Nanobody variants against a RelE/ParE family toxin, one round at a time

The target is a type II toxin-antitoxin system RelE/ParE family toxin from Ignavibacteria (the sequence may be one domain of it).

Target sequence: MPFVVLIPKKVEKQIAALPVEVIERVLLLLGGLTNNPFPQNSKKLKNRNGYRLRIGEYRIIYEINENERSIIVLRVAHRKEVYKK

Starting nanobody, numbered sequentially from its first residue: QVQLVESGGGLVQAGGSLRLSCAASGYTSSILAMGWFRQAPGKEREGVAAMNLRSGSTLYADSVKGRFTISRDKGKNTVYLQMDSLKPEDTATYYCAAFVLRGSSGSYIQWGQGTQVTVSS

Computed backbone of the complex, before any changes:
């Protein structure tokens, strides 16, 4: 049963602020998580819960709820900004 | 709400071609990108091609570059996947997906029902 990818309103604003050319890459990466929440290019974060995907200079931070079969996107930001908030 | 309907799948011999269509309806102005994924039995669903509907920018999986082309119908939210030089390895259920921006409950990925592509050797 595939995972449901949830994108909170705060994160929606972060995605809307991305360069327009990044949007198709976001679709492919997030779509891939529905069947594999642990792709090869994902890494578990040190010193905090969650996982990180890379899109060029940008990072997607997410957590996995196995019981609910859901993935919540926590942050989408430039690599220089992703650790400040 | 956005609905996606795929069509165009079928049986084809290796070396042949097929063209898939995915028609979007509903709140289509909120769709930022559309793309194609595929899933073979016993394998994970994988991304094949995607298009930014605002810029027209495209992205392809390495395994299909030069053989598959994503395109769209001007003025409508219908995307196509032209599949040329098909190989038995391309056999899969092909799914259309849309990245939908929605202001009240957040963005989401909408999926179609899938269409079967079978490539015989």
């Amino acid at each position: 049963m595939p995972f449901v990818v949830l994108i909170p309103k705060k994160v929606e604003k972060q995605i809307a602020a991305l360069p327009v050319e990044v949007i198709e890459r976001v679709l492919l990466l997030l779509g891939g998580l529905t069947n594999n929440p642990f792709p090869q290019n994902s890494k578990k974060l040190k010193n905090r819960n969650g996982y990180r995907l890379r899109i060029g200079e940008y990072r997607i931070i997410y957590e996995i709820n196995e019981n609910e079969r859901s993935i919540i996107v926590l942050r989408v930001a430039h690599r220089k900004e992703v650790y400040k908030k | 709400q956005v609905q996606l309907v795929e069509s165009g799948g079928g049986l084809v011999q290796a070396g042949g071609s097929l063209r898939l269509s995915c028609a979007a309806s509903g709140y289509t102005s909120s769709i930022l990108a559309m793309g194609w994924f595929r899933q073979a039995p016993g394998k994970e669903r994988e991304g094949v091609a995607a298009m930014n509907l605002r810029s027209g920018s495209t992205l392809y999986a390495d395994s299909v570059k030069g053989r598959f082309t994503i395109s769209r119908d001007k003025g409508k939210n219908t995307v196509y996947l032209q599949m040329d030089s098909l190989k038995p390895e391309d056999t899969a259920t092909y799914y259309c997906a849309a990245f939908v921006l929605r202001g009240s409950s957040g963005s989401y990925i909408q999926w179609g029902q899938g269409t079967q592509v079978t490539v015989s050797s």

Every structure and every verdict on binding below comes from scoring a modelled interface, not from a laboratory measurement.

The first variant carried S57→H. In the starting design, the first incumbent, binder residue S57 in CDR2 hydrogen-bonded to target residue E24. The replacement was predicted to leave binding about the same, so the incumbent stayed. H57 kept a hydrogen bond to E24 and also touched E21. Histidine is polar too, which probably explains why it could stand in for serine.

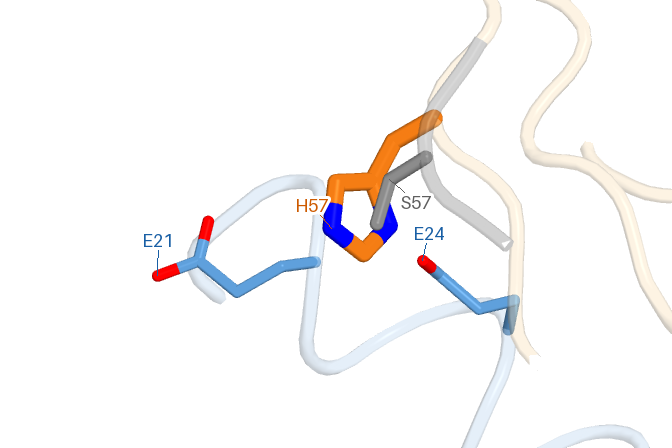
Close-up of S57→H with target residues E21 and E24; the old side chain is gray, the new one orange and the target blue. Only one of the repeated predictions is pictured each time, with dashes for its possible hydrogen bonds; the discussion ignores those that don't recur across predictions.

Next came I109→F. Binder residue I109, in CDR3, lay against L27 and L30, two greasy residues of the target. The replacement was predicted to impair binding, and the incumbent stayed. The model gave no trustworthy placement for this variant, so its contacts can't be read. Phenylalanine is as greasy as isoleucine but larger, so a poor fit is one possible reason.

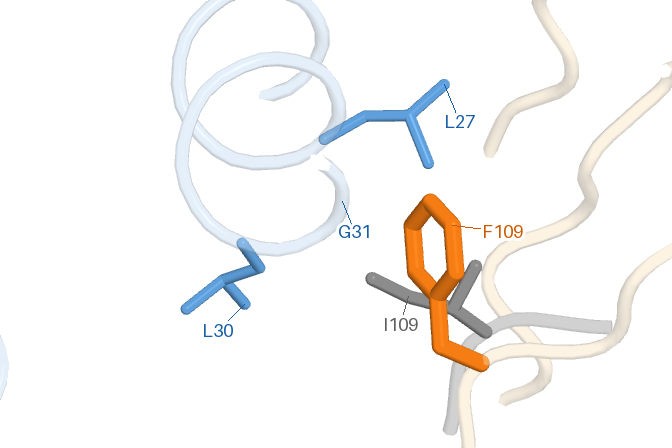
Close-up of I109→F near target residues L27, L30 and G31.

The next variant joined G103→R/S107→K, both in CDR3. G103 sat at the edge of contact with the target's K9. S107 paired backbone to backbone with I7, rested against it, and hydrogen-bonded to E12 through its side chain. Together the replacements were predicted to impair binding, and neither was kept. No reliable pose came out, so the cause is open; repulsion between R103 and the like-charged K9 is one possibility.

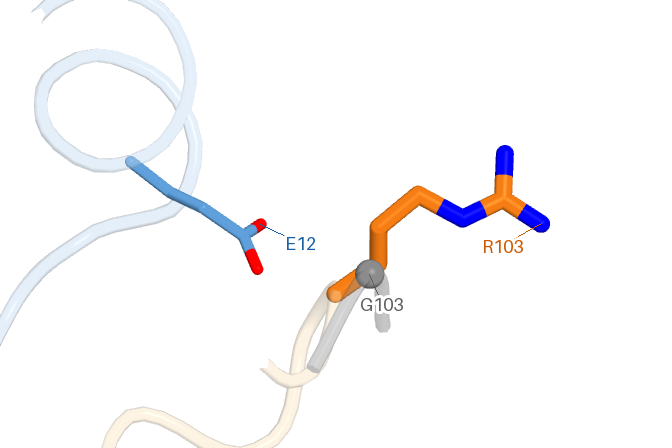
Close-up of G103→R, laid onto the earlier design's pose, with target residue E12.

Three replacements followed together: N52→H/S57→F in CDR2 and Y108→D in CDR3. N52's side chain hydrogen-bonded to the backbone of V20, S57 bonded to E24, and Y108 made only slight contact with I7. The set was predicted to impair binding badly, and the incumbent stayed. Again the modelled pose was too uncertain to read. Phenylalanine's side chain can't hydrogen-bond to E24 as serine's did, which may have contributed, but the three effects can't be separated.

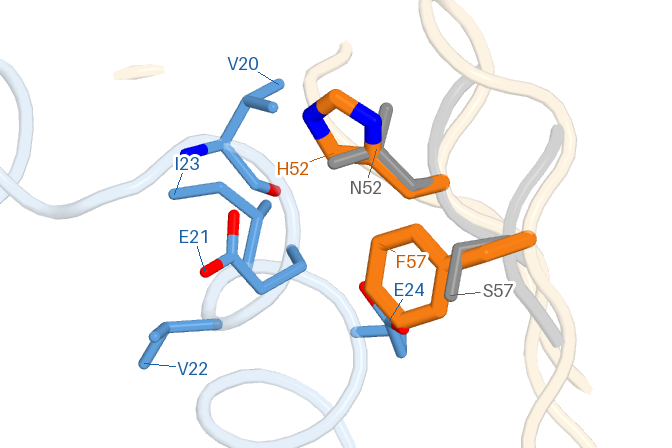
Close-up of N52→H and S57→F, laid onto the earlier design's pose, with target residues V20, I23 and E24 among those drawn.

R102→G was tried alone. R102, in CDR3, reached the target through its backbone, which hydrogen-bonded to E12; its long side chain had no listed contact. This replacement was predicted to improve binding, and G102 was carried forward in a new incumbent. The backbone bond to E12 survived, although framework residue R45 lost its hydrogen bond to N35. The arginine side chain was probably dispensable here, and perhaps in the way.

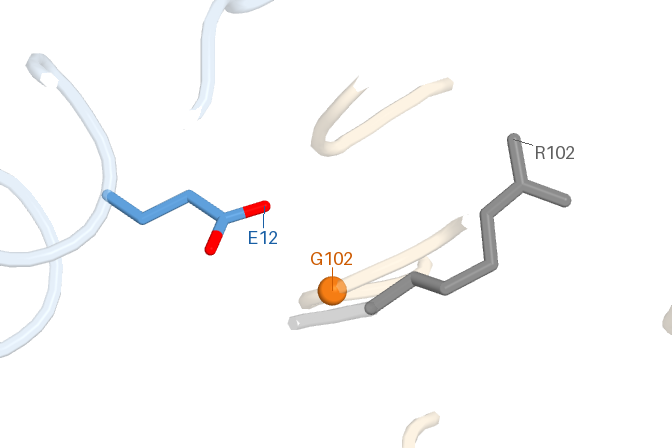
Close-up of R102→G with target residue E12.

The next variant paired G35→N in CDR1 with S57→R in CDR2. G35 only grazed L27, while S57 held its hydrogen bond to E24. The pair was predicted to impair binding, so the incumbent stayed. N35 now leaned on L28, but R57 sat against V20 and its bond to E24 was gone. Contacts from L32 to I23, F37 to L27 and A50 to E24 also disappeared. Losing that polar link to E24 may have hurt, though N35 could share the blame.

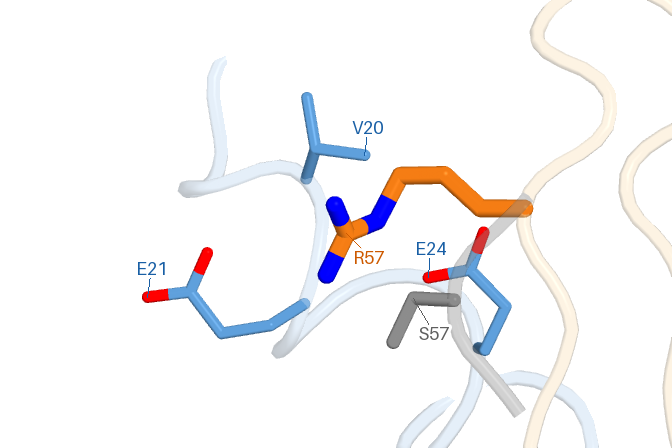
Close-up of S57→R with target residues V20, E21 and E24.

M34→V/S105→N came next. M34, in CDR1, made marginal contact with L27; S105, in CDR3, did the same with I7 and P8. The pair was predicted to impair binding and was set aside. Both new residues kept those marginal contacts, while F37 lost its contact with L27 and F99 its contact with V26. These shifts are small, and they don't clearly explain the result.

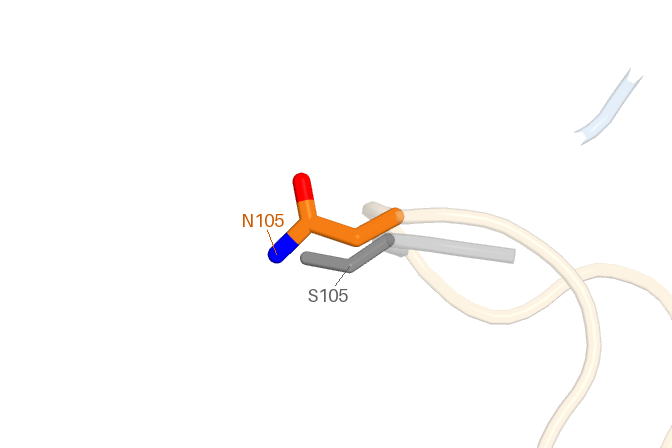
Close-up of S105→N, with no target residue near enough to be drawn.

A98→M changed one CDR3 residue that sat at the fringe of L27. It was predicted to impair binding, and the incumbent stayed. M98 came no closer to the target in any useful way. S107 gained a contact with E12, but F37 lost L27. Methionine is much bulkier than alanine, so it may have crowded its surroundings without earning anything at the interface.

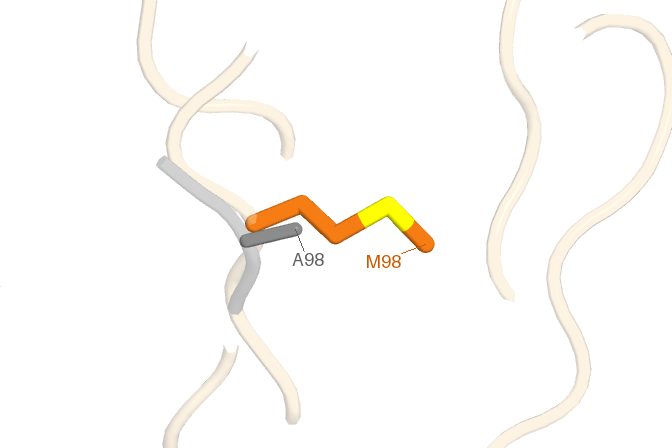
Close-up of A98→M, with no target residue near enough to be drawn.

The following variant combined S57→R in CDR2 with G106→H in CDR3. S57 was bonded to E24, and G106 lightly brushed I7, P8, K9 and E12. Together they were predicted to impair binding severely, and neither was kept. H106 settled against L6, I7 and P8, but R57 lay on V20 and E21 without the bond to E24, and F37 lost L27. The missing polar contact at E24 is a plausible cause, but G106→H was not isolated.

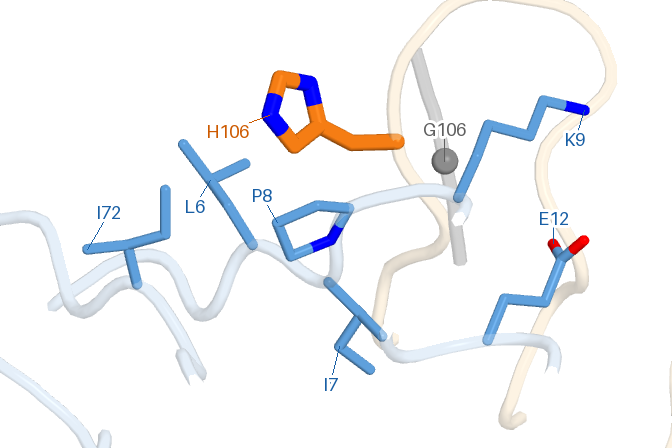
Close-up of G106→H with target residues L6, I7 and P8 among those drawn.

A98→L put another residue at the CDR3 position beside L27, where A98 made only fringe contact. This variant was predicted to impair binding by a large margin, and A98 stayed. L98 had no lasting contact with the target, and F37 again lost L27. Leucine, like methionine, is far larger than alanine, so added bulk at this spot is the likely problem.

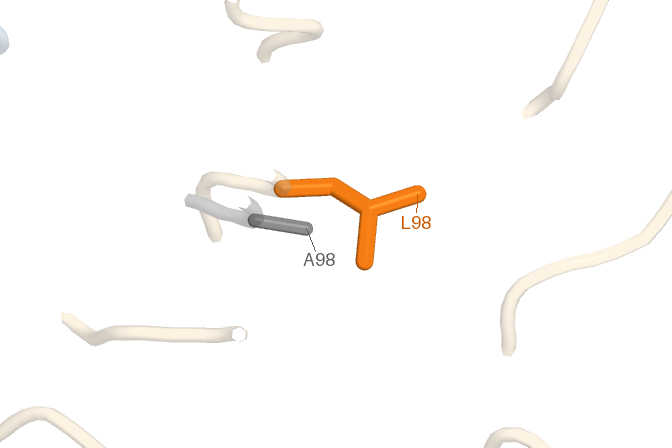
Close-up of A98→L, with no target residue near enough to be drawn.

L101→I/S107→A altered two CDR3 residues. L101 rested on E12. S107 paired with the backbone of I7, lay against that residue, and hydrogen-bonded to E12 through both backbone and side chain. The pair was predicted to improve binding, and both replacements were carried forward. I101 still rested on E12. A107 kept every backbone bond, lost the side-chain bond, and now also touched E12. Small, nonpolar alanine may suit the neighbourhood of I7, but the pair's effects can't be split.

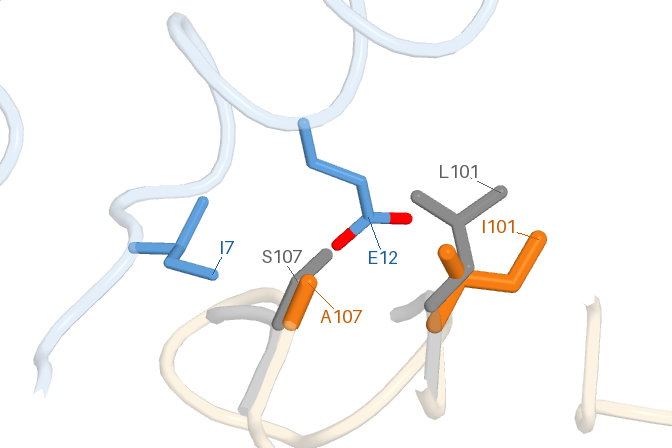
Close-up of L101→I and S107→A with target residues I7 and E12.

G102→N returned to the residue whose backbone bonded to E12. It was predicted to impair binding, and G102 stayed. The backbone bond vanished, leaving N102 with slight contact to E12. Since arginine had also ranked below glycine here, a side chain at this position probably carries a cost.

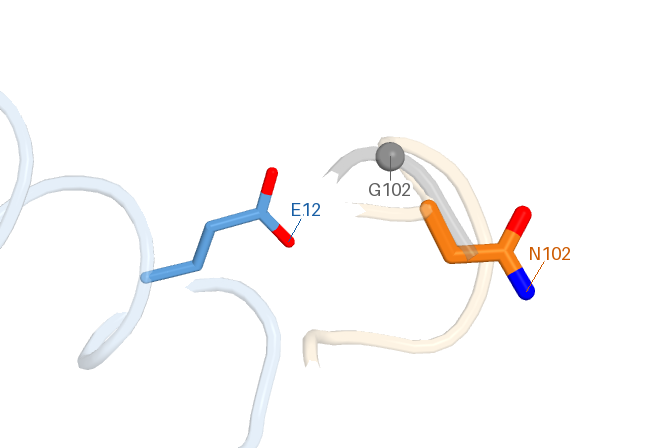
Close-up of G102→N with target residue E12.

G35→F/F99→V followed. G35, in CDR1, grazed L27; F99, in CDR3, nestled among I7, I15 and L27. Together they were predicted to impair binding badly, and the incumbent stayed. F35 covered L27 and L28, but V99 held on to L27 alone. I109 gained V5, while L32 lost I23, F37 lost L27, and N52 lost its bond to the V20 backbone. Valine is probably too small to cover what phenylalanine did, though F35 may also have done harm.

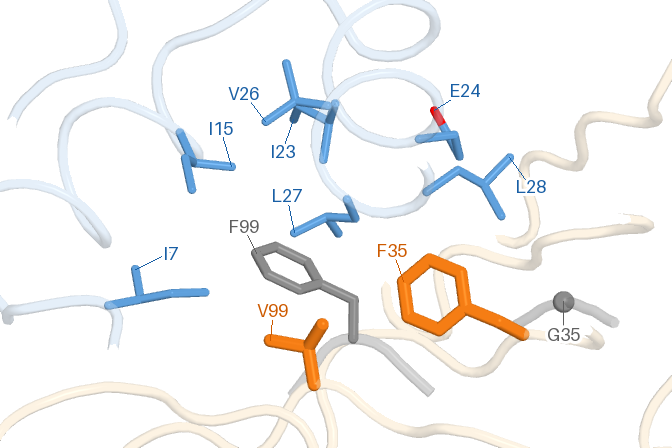
Close-up of G35→F and F99→V with target residues I7, I15, L27 and L28 among those drawn.

Three replacements came together next: L32→Y in CDR1, and A97→V/I101→F in CDR3. L32 sat on I23, A97 skimmed L27, and I101 rested on E12. The set was predicted to improve binding, and all three were carried forward. Y32 stayed on I23, V97 now met L27, and F101 reached I15 and A16 as well as E12. N52 gained a hydrogen bond to E24, while F37 lost L27, A107 its backbone bond to E12, and W111 its contact with T34. The larger F101 covering more nonpolar surface is a likely contributor, but the three weren't separated.

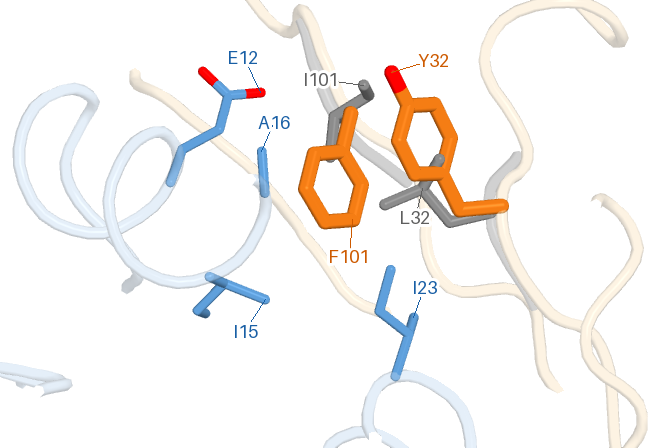
Close-up of L32→Y and I101→F with target residues E12, I15, A16 and I23.

M34→V/F99→Y was built on that design. M34 made slight contact with L27, and F99 touched I7, I15, I23, V26 and L27. The pair was predicted to improve binding, and both replacements were carried forward. V34 had no steady contact. Y99 kept only L27 as a packing partner, but its side chain hydrogen-bonded to L27's backbone. I109 gained V5 and I7, and A107 regained its backbone bond to E12; N52 lost V20, V97 lost L27, and F101 lost I15. Tyrosine's hydroxyl, which phenylalanine lacks, may have tipped the balance.

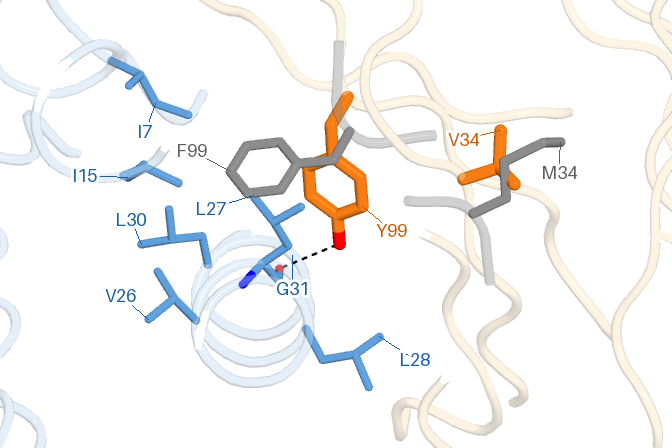
Close-up of M34→V and F99→Y with target residues I7, I15, V26 and L27 among those drawn.

S104→D/G106→Y changed two more CDR3 residues. S104 hovered near K9, and G106 lightly met I7, P8, K9 and E12. Predicted binding was essentially unchanged, and the incumbent stayed. D104 came no closer to K9. Y106 spread over L6, I7 and P8, and F101 gained I15, but N52 lost its bond to E24 and A107 lost both its backbone bond and its packing at E12. The gains and losses may simply have offset each other.

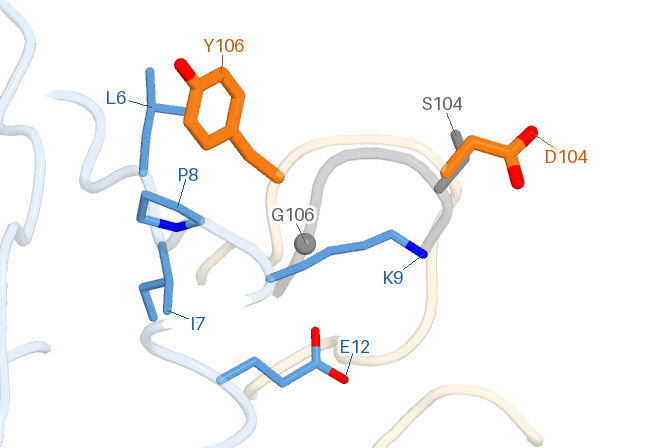
Close-up of S104→D and G106→Y with target residues L6, I7, P8 and K9 among those drawn.

Y99→F/F101→L put smaller or less polar side chains at two CDR3 positions. Y99 bonded to the backbone of L27 and lay against that residue; F101 rested on E12. The pair was predicted to impair binding greatly, and neither was kept. F99 touched I7, I15, I23 and L27, N52 bonded to V20's backbone, and L101 stayed on E12. More contacts came with a worse prediction, so contact counting doesn't explain it; the lost hydrogen bond at Y99 may.

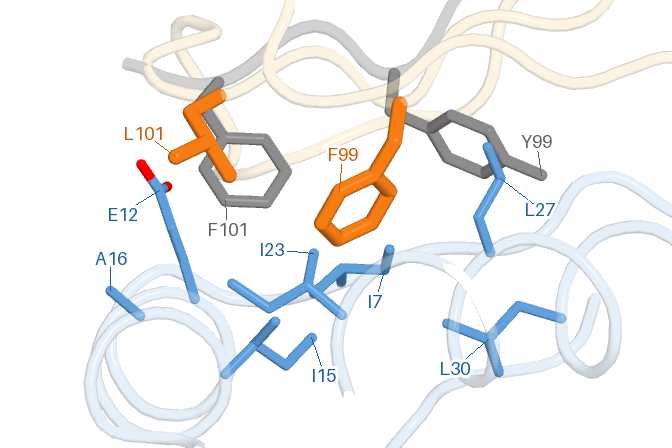
Close-up of Y99→F and F101→L with target residues I7, E12, I15 and L27 among those drawn.

S55→G/Y99→F/F101→L added a CDR2 replacement to that same pair. S55 had slight contact with V20 and E24; Y99 and F101 held the contacts just described for the incumbent. The trio was predicted to impair binding, and the incumbent stayed. G55 lost steady contact, and F99 spread across I7, I15, I23, V26 and L27 but without the hydrogen bond. N52 bonded to V20's backbone yet no longer packed against E24, and W111 lost T34. The absent tyrosine hydroxyl is again a reasonable suspect, not a proven one.

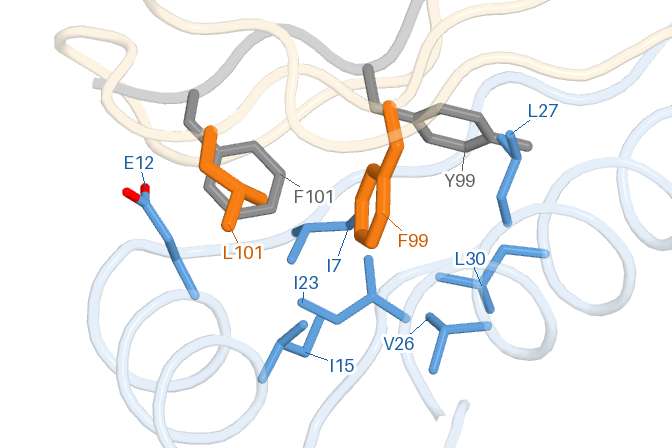
Close-up of Y99→F and F101→L, from the variant also carrying S55→G, with target residues I7, E12, I23 and L27 among those drawn.

S104→R tested a positive charge in CDR3, where S104 sat at the margin of K9. Predicted binding was about the same, and S104 stayed. R104 remained at that margin, and framework residue E44 gained a hydrogen bond to N36. With so little contact at this position, the choice of side chain probably matters little.

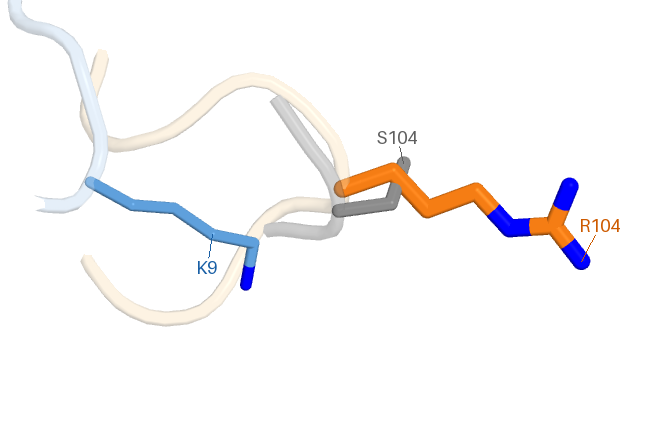
Close-up of S104→R with target residue K9.

The best design overall was therefore the incumbent set by M34→V/F99→Y. It carries seven replacements relative to the start: L32→Y, M34→V, A97→V, F99→Y, L101→F, R102→G and S107→A. It was predicted to bind far better than the starting nanobody, with a confident modelled interface.

Final nanobody: QVQLVESGGGLVQAGGSLRLSCAASGYTSSIYAVGWFRQAPGKEREGVAAMNLRSGSTLYADSVKGRFTISRDKGKNTVYLQMDSLKPEDTATYYCVAYVFGGSSGAYIQWGQGTQVTVSS

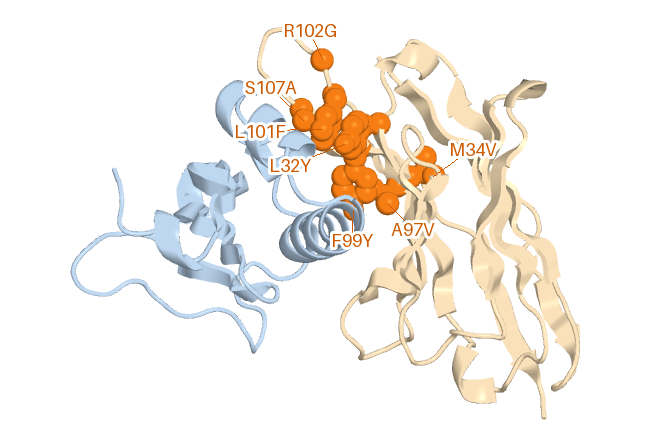
The whole final complex, with the target pale blue, the binder pale orange and the side chains that differ from the start shown as orange spheres.

The predictions favor a binder that covers the target's greasy surface around I7, L27, L28 and L30 while meeting E12 and E24 with hydrogen bonds. In CDR3, they favor tyrosine at 99, which touches L27 and bonds to its backbone, and phenylalanine at 101, beside E12. Both came with other edits, so their separate worth is uncertain. Glycine at 102 has firmer support: arginine and asparagine each ranked lower in single swaps. Position 107 appears to want a small residue that keeps its backbone bonds to I7 and E12, and 109 favors isoleucine over phenylalanine.

In CDR2, position 57 wants a polar side chain that bonds to E24. Serine and histidine did this about equally well, while variants with arginine or phenylalanine there ranked lower, always alongside other edits. N52 also bonds to E24 in the final model. Framework residues F37, R45, L59 and W111, along with A50 in CDR2, contribute contacts too, but were never varied.

What to avoid is clearest at 98, where methionine and leucine both hurt and alanine is favored. Replacing G35 also went badly, though only in combinations. Position 104 looks tolerant. Finally, extra contacts alone are a poor guide: phenylalanine at 99 touched more of the target than tyrosine, yet both variants that restored it, each with F101→L, ranked lower.